# Substitutions in a nanobody against a cytochrome c domain protein

The target is a Planctomycete-type cytochrome c domain-containing protein from unclassified Gammaproteobacteria.

Target sequence: MRHRRSIFGSLILSATVLVLSACDKAPPEPQVSFSKDVQPILARHCLECHAGGEGTKASGLKLTNYDEVMQGTKFGPVIKPGDSLSSTLMILVEGRANSAINMPHGDRPPLSAEEIKTLRLWIEQGAKNN

Starting nanobody, numbered sequentially along the chain: QVQLQESGGGLVQPGGSLRLSCTASESISSLDSMGWYRQISGKERELVARIIIADGRLDYSDSVKGRFTITRDNTKNTVYLQMNSLKRGDTAVYYCNALRRIRGLFDSIWGQGTQVTVSS

The predicted pose of the binder on its target:
Amino acid sequence: MRHRRSIFGSLILSATVLVLSACDKAPPEPQVSFSKDVQPILARHCLECHAGGEGTKASGLKLTNYDEVMQGTKFGPVIKPGDSLSSTLMILVEGRANSAINMPHGDRPPLSAEEIKTLRLWIEQGAKNN
Amino acid sequence: QVQLQESGGGLVQPGGSLRLSCTASESISSLDSMGWYRQISGKERELVARIIIADGRLDYSDSVKGRFTITRDNTKNTVYLQMNSLKRGDTAVYYCNALRRIRGLFDSIWGQGTQVTVSS
């Protein structure tokens, strides 16, 4: 007759360390360049009026280079570095004001969603002259 | 300066409802817009809903269309956000925002934020 051995095989608690990957955060956004990414958008949409034209005559705003962009209108800056939501440039190009004053004016096409994102990220990253 | 007072946040189960209020210290009929943004933990502040005061346009983010409704009461200088069918992904700090136009620039005013937590 074979007797039974009690195997206290001691179930060593396999504390499976559950390494939970924290994947909740979106990937970091790439660095946005003023000269390569932002300035072409401004040239495409803004410079007809904001390089000495009627928009510049009305507000003093020139968007032809970094220093002019950061100087803003005769009443003050249109960029608040690090705060795109409070920047007048973004308020107007995102259509957050009434339709009579949003930019671009008239029957000009709005900026694309990708162009808006590029401007937003540049401002959020500090609106650098990069 | 315009000041904003938010209320109505709290803890709610998935599928539940909350109503947020934001009261301005001045007449909202003189503002350019009022609305709500939210900050989900680890993300940038994003639009939820807004009213363009002068033309009555309502803007909603795609993630809340059909579930959230923004309304206003000019006599109380208040906007409301009715949040229905809440999901865990709606957990955030909700900020009231107002825009006031000043000589072609904007004064952007923020409330202190109210926490909304959707959990089971």
């Amino acid at each position: 007759m074979r007797h039974r051995r009690s195997i206290f095989g001691s179930l060593i608690l396999s504390a499976t360390v559950l390494v939970l990957s924290a994947c909740d955060k979106a990937p970091p956004e790439p660095q946005v360049s003023f000269s390569k990414d932002v300035q072409p958008i401004l040239a495409r949409h803004c410079l007809e009026c904001h390089a000495g034209g009627e928009g510049t005559k009305a507000s003093g705003l020139k968007l032809t280079n970094y220093d002019e962009v950061m100087q803003g209108t005769k009443f003050g800056p249109v960029i608040k570095p690090g705060d795109s939501l409070s920047s007048t440039l973004m308020i107007l190009v995102e259509g957050r004001a009434n339709s009579a004053i949003n930019m671009p004016h008239g029957d000009r096409p709005p900026l694309s969603a990708e162009e808006i994102k590029t401007l937003r990220l540049w401002i959020e990253q500090g609106a650098k002259n990069n | 300066q315009v000041q904003l007072q938010e209320s109505g946040g709290g803890l709610v189960q998935p599928g539940g409802s909350l109503r947020l209020s934001c009261t301005a210290s001045e007449s909202i009929s003189s503002l350019d817009s009022m609305g709500w943004y939210r900050q989900i933990s680890g993300k940038e502040r994003e639009l939820v809903a807004r009213i363009i005061i002068a033309d009555g346009r309502l803007d909603y983010s795609d993630s809340v269309k059909g579930r959230f409704t923004i309304t206003r009461d000019n006599t109380k200088n208040t906007v409301y956000l009715q949040m229905n069918s809440l999901k865990r992904g709606d957990t955030a700090v909700y900020y009231c925002n107002a825009l006031r136009r000043i000589r072609g620039l904007f004064d952007s005013i923020w409330g202190q934020g109210t926490q909304v937590t959707v959990s089971s």

All structures and binding effects here are model predictions, and experiments might show otherwise.

## Design 1: R to N at position 57

In the starting nanobody, the first parent, R57 of CDR2 hydrogen-bonds to the backbone of target G95. With N in its place, the modelled interface deteriorates, so the parent is kept.

N57 makes no lasting contact. Binder S33 and I52 gain contacts with target R96 and A97, respectively, but binder F106 loses its backbone hydrogen bond to target T88. Arginine's long reach and hydrogen-bond donors probably suit the target loop better.

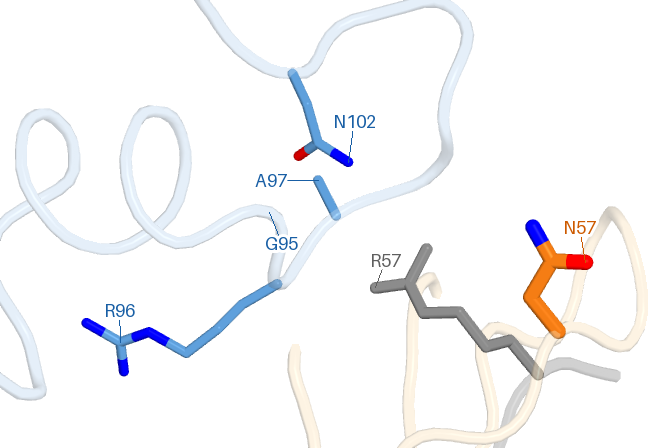
R to N at position 57 near target G95, R96 and A97, with the old side chain gray, the new one orange and target residues blue. Only one of the repeated predictions is pictured each time, with dashes for its possible hydrogen bonds; a bond that most other predictions lack is treated as absent in the text.

## Design 2: L to G at position 99

L99, in CDR3, packs against I91 on a target helix. Changing it to G brings a large predicted loss, and the parent stands.

The variant cannot be placed reliably on the target. Glycine removes a hydrophobic side chain and loosens the backbone, and either effect could unsettle CDR3.

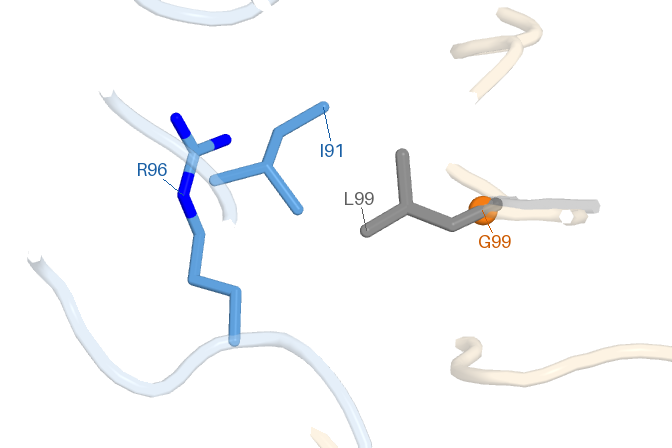
L to G at position 99, overlaid on the parent's pose near target I91 and R96.

## Design 3: S to W at position 33

S33 of CDR1 only grazes target R96. The design with W here is predicted to bind much worse and is dropped.

Its binding orientation is uncertain. The bulky indole ring may not fit where serine sits.

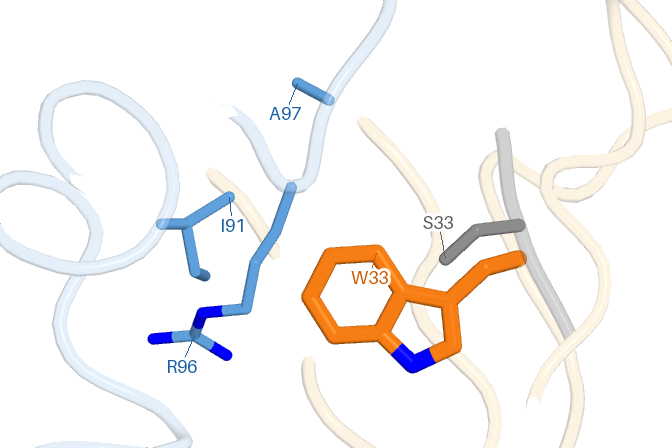
S to W at position 33, with target I91, R96 and A97.

## Design 4: R to D at position 50, R to K at 101, F to Y at 106

R50 of CDR2 packs against target R96, bringing two positive charges together. In CDR3, R101 rests on target I101, while F106 packs against target T88, I91, L92, A97 and I101 and bonds to T88 through its backbone. With D, K and Y at these positions, predicted affinity decreases, and none is retained.

D50 removes the repulsion but hardly reaches R96, and K101 preserves the I101 contact. Y106 keeps the backbone bond, although both it and binder L105 stop packing on T88. The added hydroxyl may suit this largely nonpolar patch poorly, but the three effects cannot be separated.

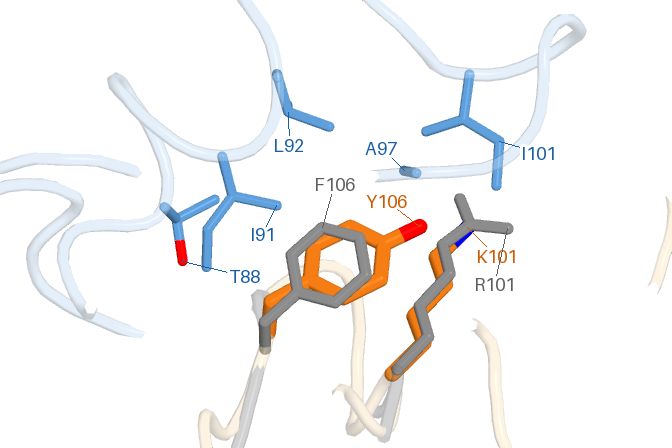
F to Y at position 106 and R to K at 101, with target T88, I91, L92, A97 and I101.

## Design 5: D to G at position 32, R to I at 57

D32 of CDR1 lightly brushes target N98 and I101, and binder R57 bonds to the backbone of target G95. Substituting G and I gives a design that is inferior by the score, leaving the parent in place.

No dependable pose emerges. Isoleucine cannot supply arginine's hydrogen bond, though added flexibility from G32 could also contribute.

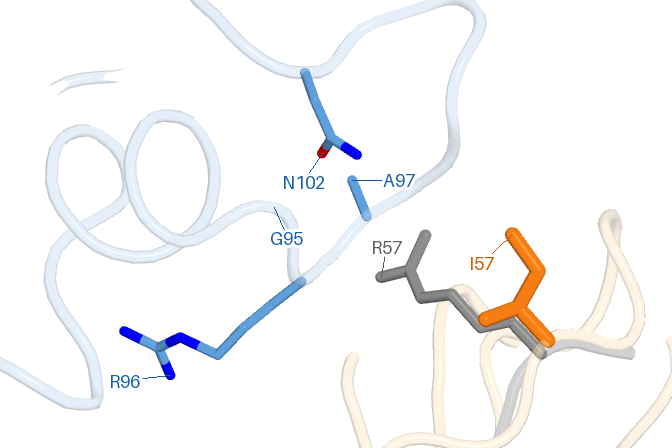
R to I at position 57, with target G95, R96, A97 and N102.

## Design 6: S to D at position 108

S108 of CDR3 packs against S86 on a target helix. Replacing it with D produces a predicted loss, so serine stays.

D108 trades the packing for a hydrogen bond to S86. That bond may not repay the cost of drawing a larger, charged group out of water.

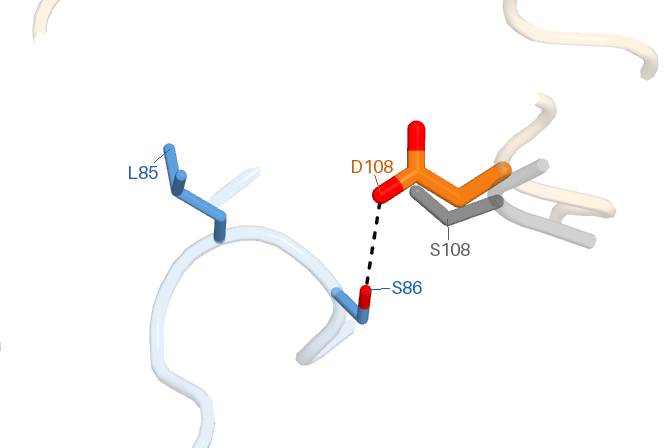
S to D at position 108, beside target L85 and S86.

## Design 7: R to H at position 57, L to Y at 99, F to W at 106

Binder R57 bonds to the backbone of target G95, while binder L99 and F106 both contact target I91, with F106 also covering the surrounding patch. When they become H, Y and W, the modelled interface deteriorates sharply. The parent is unchanged.

The position of the nanobody is now unclear. Enlarging both residues on I91 could crowd the interface, but the loss of R57 may matter too.

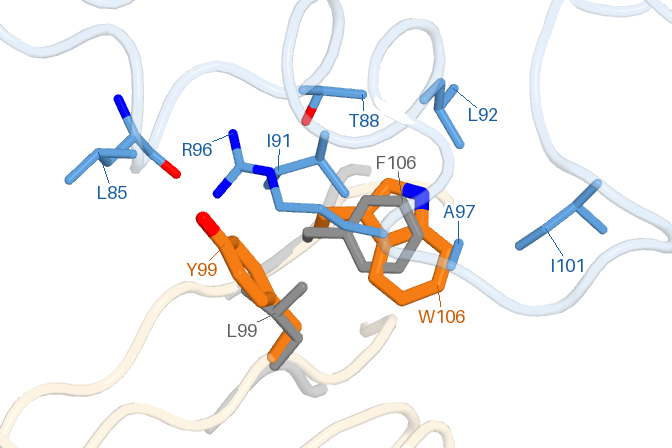
F to W at position 106 and L to Y at 99, overlaid on the parent's pose near target T88, I91 and L92.

## Design 8: R to Y at position 57

Here Y replaces binder R57, the partner of the target G95 backbone. This design is predicted to bind worse and is set aside.

Y57 finds no stable partner, and the result comes despite framework E44 no longer lying near the like-charged target E124. Size alone seems insufficient, since a rigid ring cannot position a donor as arginine's flexible chain can.

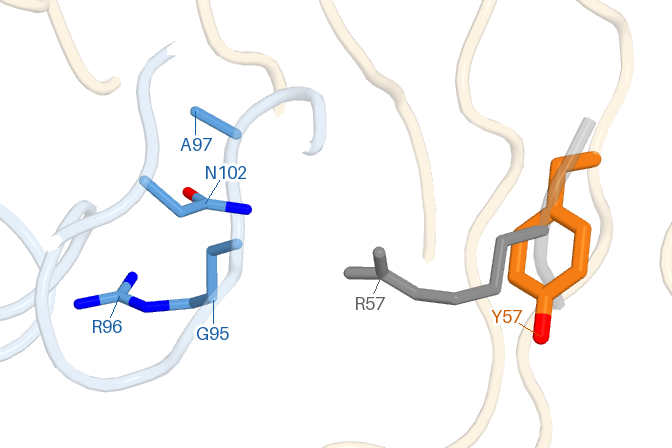
R to Y at position 57, with target G95, R96, A97 and N102.

## Design 9: S to A at position 108

Binder S108, which lies against target S86, is changed to A. Predicted affinity increases, and this design becomes the parent.

A108 still packs on S86. A methyl group probably fills the space without the cost of burying a hydroxyl, which also fits the result with aspartate.

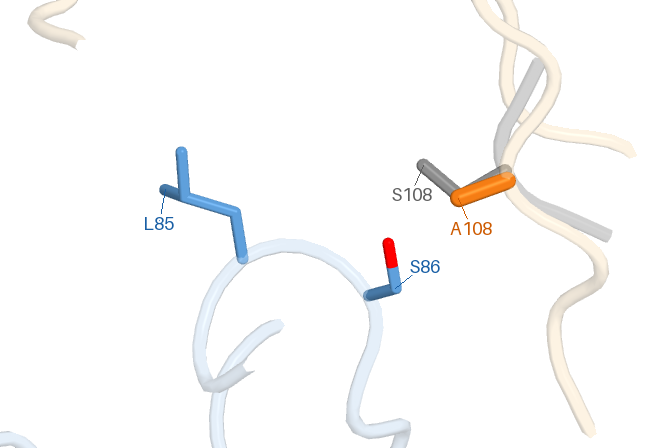
S to A at position 108, beside target L85 and S86.

## Design 10: R to Q at position 50, R to P at 101, L to I at 105

Binder R50 lies against the like-charged target R96, binder R101 contacts target I101, and L105 of CDR3 packs on target F75, G76 and T88. With Q, P and I substituted, the modelled interface improves. All three pass into the new parent.

Q50 hydrogen-bonds to the R96 backbone, P101 has no persistent contact, and I105 adds target T73 to leucine's partners. Binder D32 gains packing on target A97 and a bond to the backbone of target N98, while binder R57 gains a bond to target S99. Relief of repulsion near R96 is a plausible cause, although no substitution is isolated here.

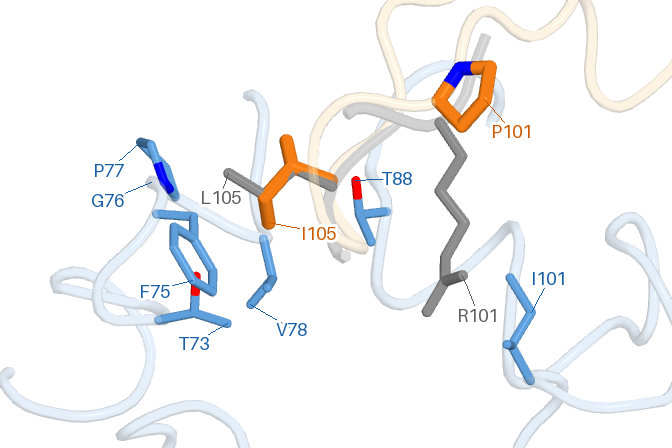
L to I at position 105 and R to P at 101, with target T73, F75, G76, T88 and I101.

## Design 11: I to L at position 105

Binder I105, which packs on target T73, F75, G76 and T88, reverts to L. Predicted affinity is essentially unchanged, and the parent keeps isoleucine.

L105 gives up only T73, so that contact appears dispensable. The gain in design 10 therefore probably comes from position 50, position 101 or both.

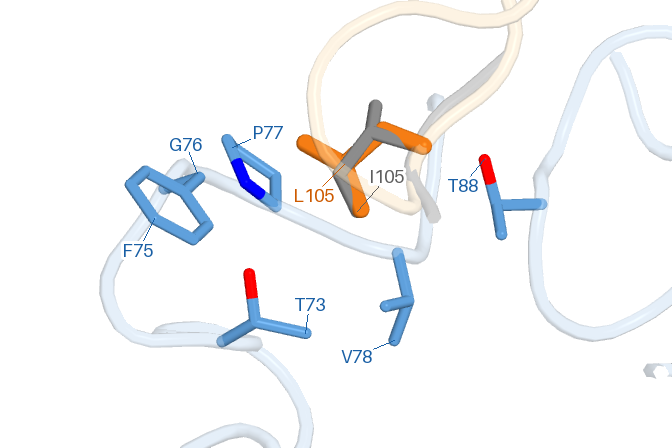
I to L at position 105, with target T73, F75, G76 and T88.

## Design 12: D to Y at position 32, D to N at 59, F to S at 106

Binder D32 packs on target A97 and bonds to target N98, D59 of CDR2 skims target G95, and binder F106 covers target I91, L92, A97 and I101. Changing them to Y, N and S yields a design far inferior by the score, which is discarded.

The model settles on no reliable arrangement. Serine would leave the hydrophobic patch uncovered, and tyrosine could disrupt the N98 bonds, so the cause may be shared.

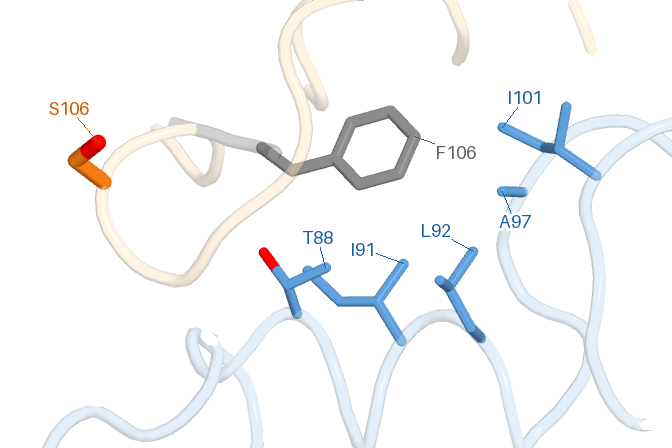
F to S at position 106, overlaid on the parent's pose near target I91, L92, A97 and I101.

## Design 13: F to H at position 106

Binder F106, with its ring on the hydrophobic patch and its backbone bonded to target T88, now changes alone, to H. The result is a predicted loss, and phenylalanine remains.

H106 keeps the backbone bond but packs only on target I91. Binder D32 and Q50 also lose their bonds to the backbones of target N98 and R96. The smaller, more polar ring apparently cannot span the patch.

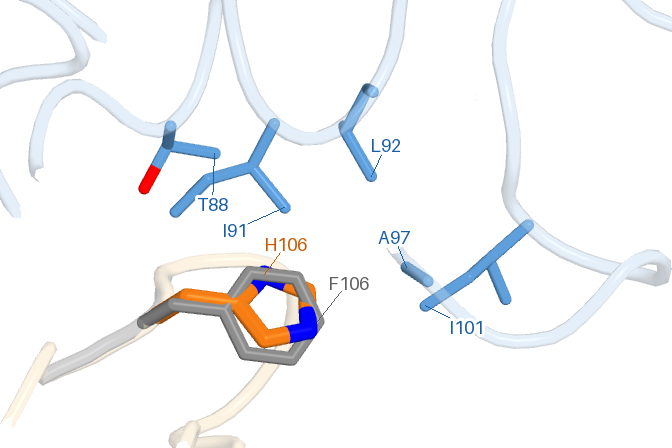
F to H at position 106, with target T88, I91, L92, A97 and I101.

## Design 14: I to L at position 52, I to M at 105

I52 of CDR2 packs on target A97 and N98, and binder I105 on target T73, F75, G76 and T88. With L and M in their places, predicted affinity decreases, so neither is carried forward.

L52 keeps the same partners. M105 reaches target P77 and V78 but leaves F75. Losing that aromatic contact may outweigh the extra reach, though an effect of L52 cannot be excluded.

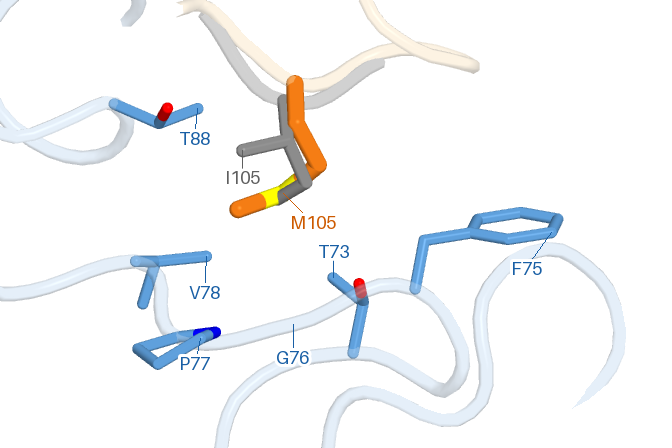
I to M at position 105, with target T73, F75, G76, P77, V78 and T88.

## Design 15: P to M at position 101, I to L at 105

Binder P101 makes no regular contact, while binder I105 lies on target T73, F75, G76 and T88. The design carrying M and L is superior by the score and becomes the parent.

M101 packs on target I101, and L105 again gives up T73. The gain comes even though binder D32 loses its packing on target A97, and both D32 and binder Q50 lose bonds to the target backbone. Because leucine alone makes little difference in design 11, methionine is the likely source, offering I101 an uncharged, hydrophobic partner.

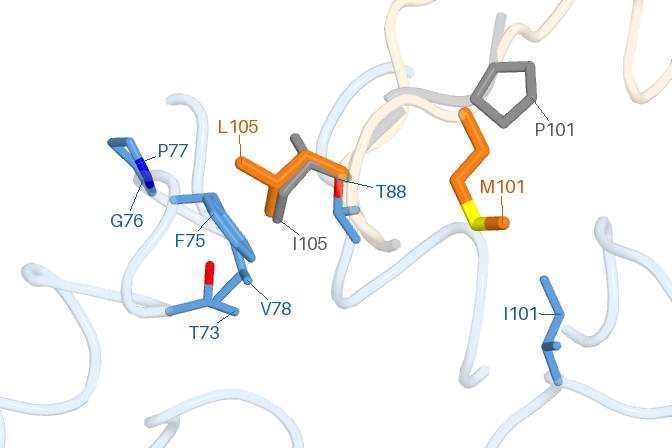
P to M at position 101 and I to L at 105, with target F75, G76, T88 and I101.

## Design 16: R to L at position 57

In this parent, binder R57 hydrogen-bonds to target S99 and to the backbones of target G95 and A97. Substituting L gives a design predicted to bind worse, and arginine is retained.

L57 holds no contact with the target. As with N and Y, the likely shortcoming is the absence of a long, flexible donor for this loop.

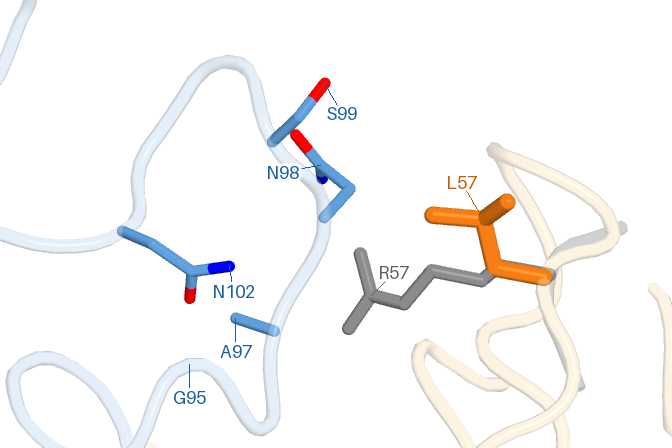
R to L at position 57, with target G95, A97 and S99.

## Design 17: A to N at position 108

Binder A108 packs against target S86. With N here, the modelled interface deteriorates greatly, and the parent stands.

N108 keeps the packing and adds hydrogen bonds to S86 and the backbone of target L85. Elsewhere, binder I52 shifts from target A97 to R96 and binder D55 gains contact with target N98, but binder R57 loses its bonds to target A97 and S99. The larger polar group may displace the nanobody, gaining local bonds at the expense of distant ones.

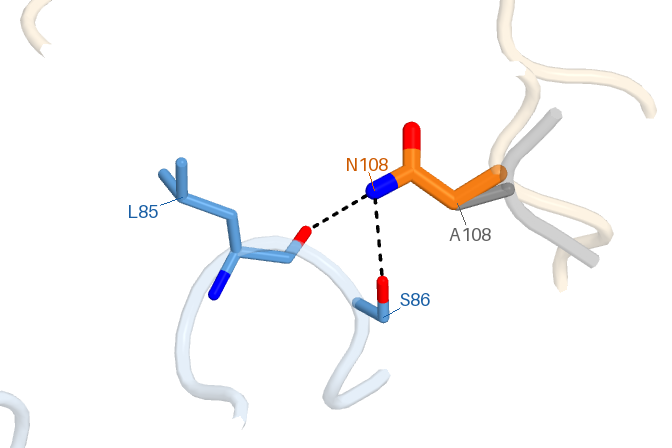
A to N at position 108, beside target L85 and S86.

## The final design

Design 15 is the best overall. It has a confidently modelled interface and is predicted to bind far better than the start, from which it differs by R to Q at position 50, R to M at 101 and S to A at 108.

Final nanobody: QVQLQESGGGLVQPGGSLRLSCTASESISSLDSMGWYRQISGKERELVAQIIIADGRLDYSDSVKGRFTITRDNTKNTVYLQMNSLKRGDTAVYYCNALRMIRGLFDAIWGQGTQVTVSS

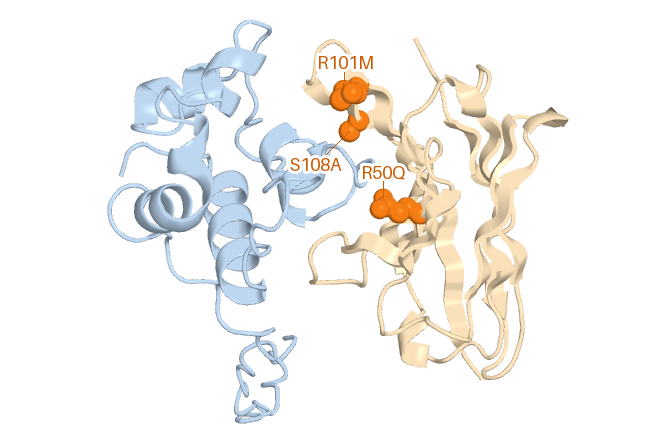
The final complex, with the target pale blue, the binder pale orange and side chains that differ from the start as orange spheres.

## What the target wants from a binder

The predictions favor a hydrophobic CDR3. Binder F106 spans target T88, I91, L92, A97 and I101, supported by binder L99 on I91 and M101 on I101. Leucine or isoleucine suits position 105 beside target F75, which binder R103 also touches. Alanine is preferred at position 108, against target S86, while framework Y37, R45 and W110 pack around target L85.

For the target loop from G95 to S99, the predictions favor arginine at binder position 57 and, less certainly, neutral glutamine at position 50 near target R96. They argue against stripping the side chain from position 99, putting tryptophan at 33, making 106 more polar, or placing larger polar residues at 108, even when these add hydrogen bonds.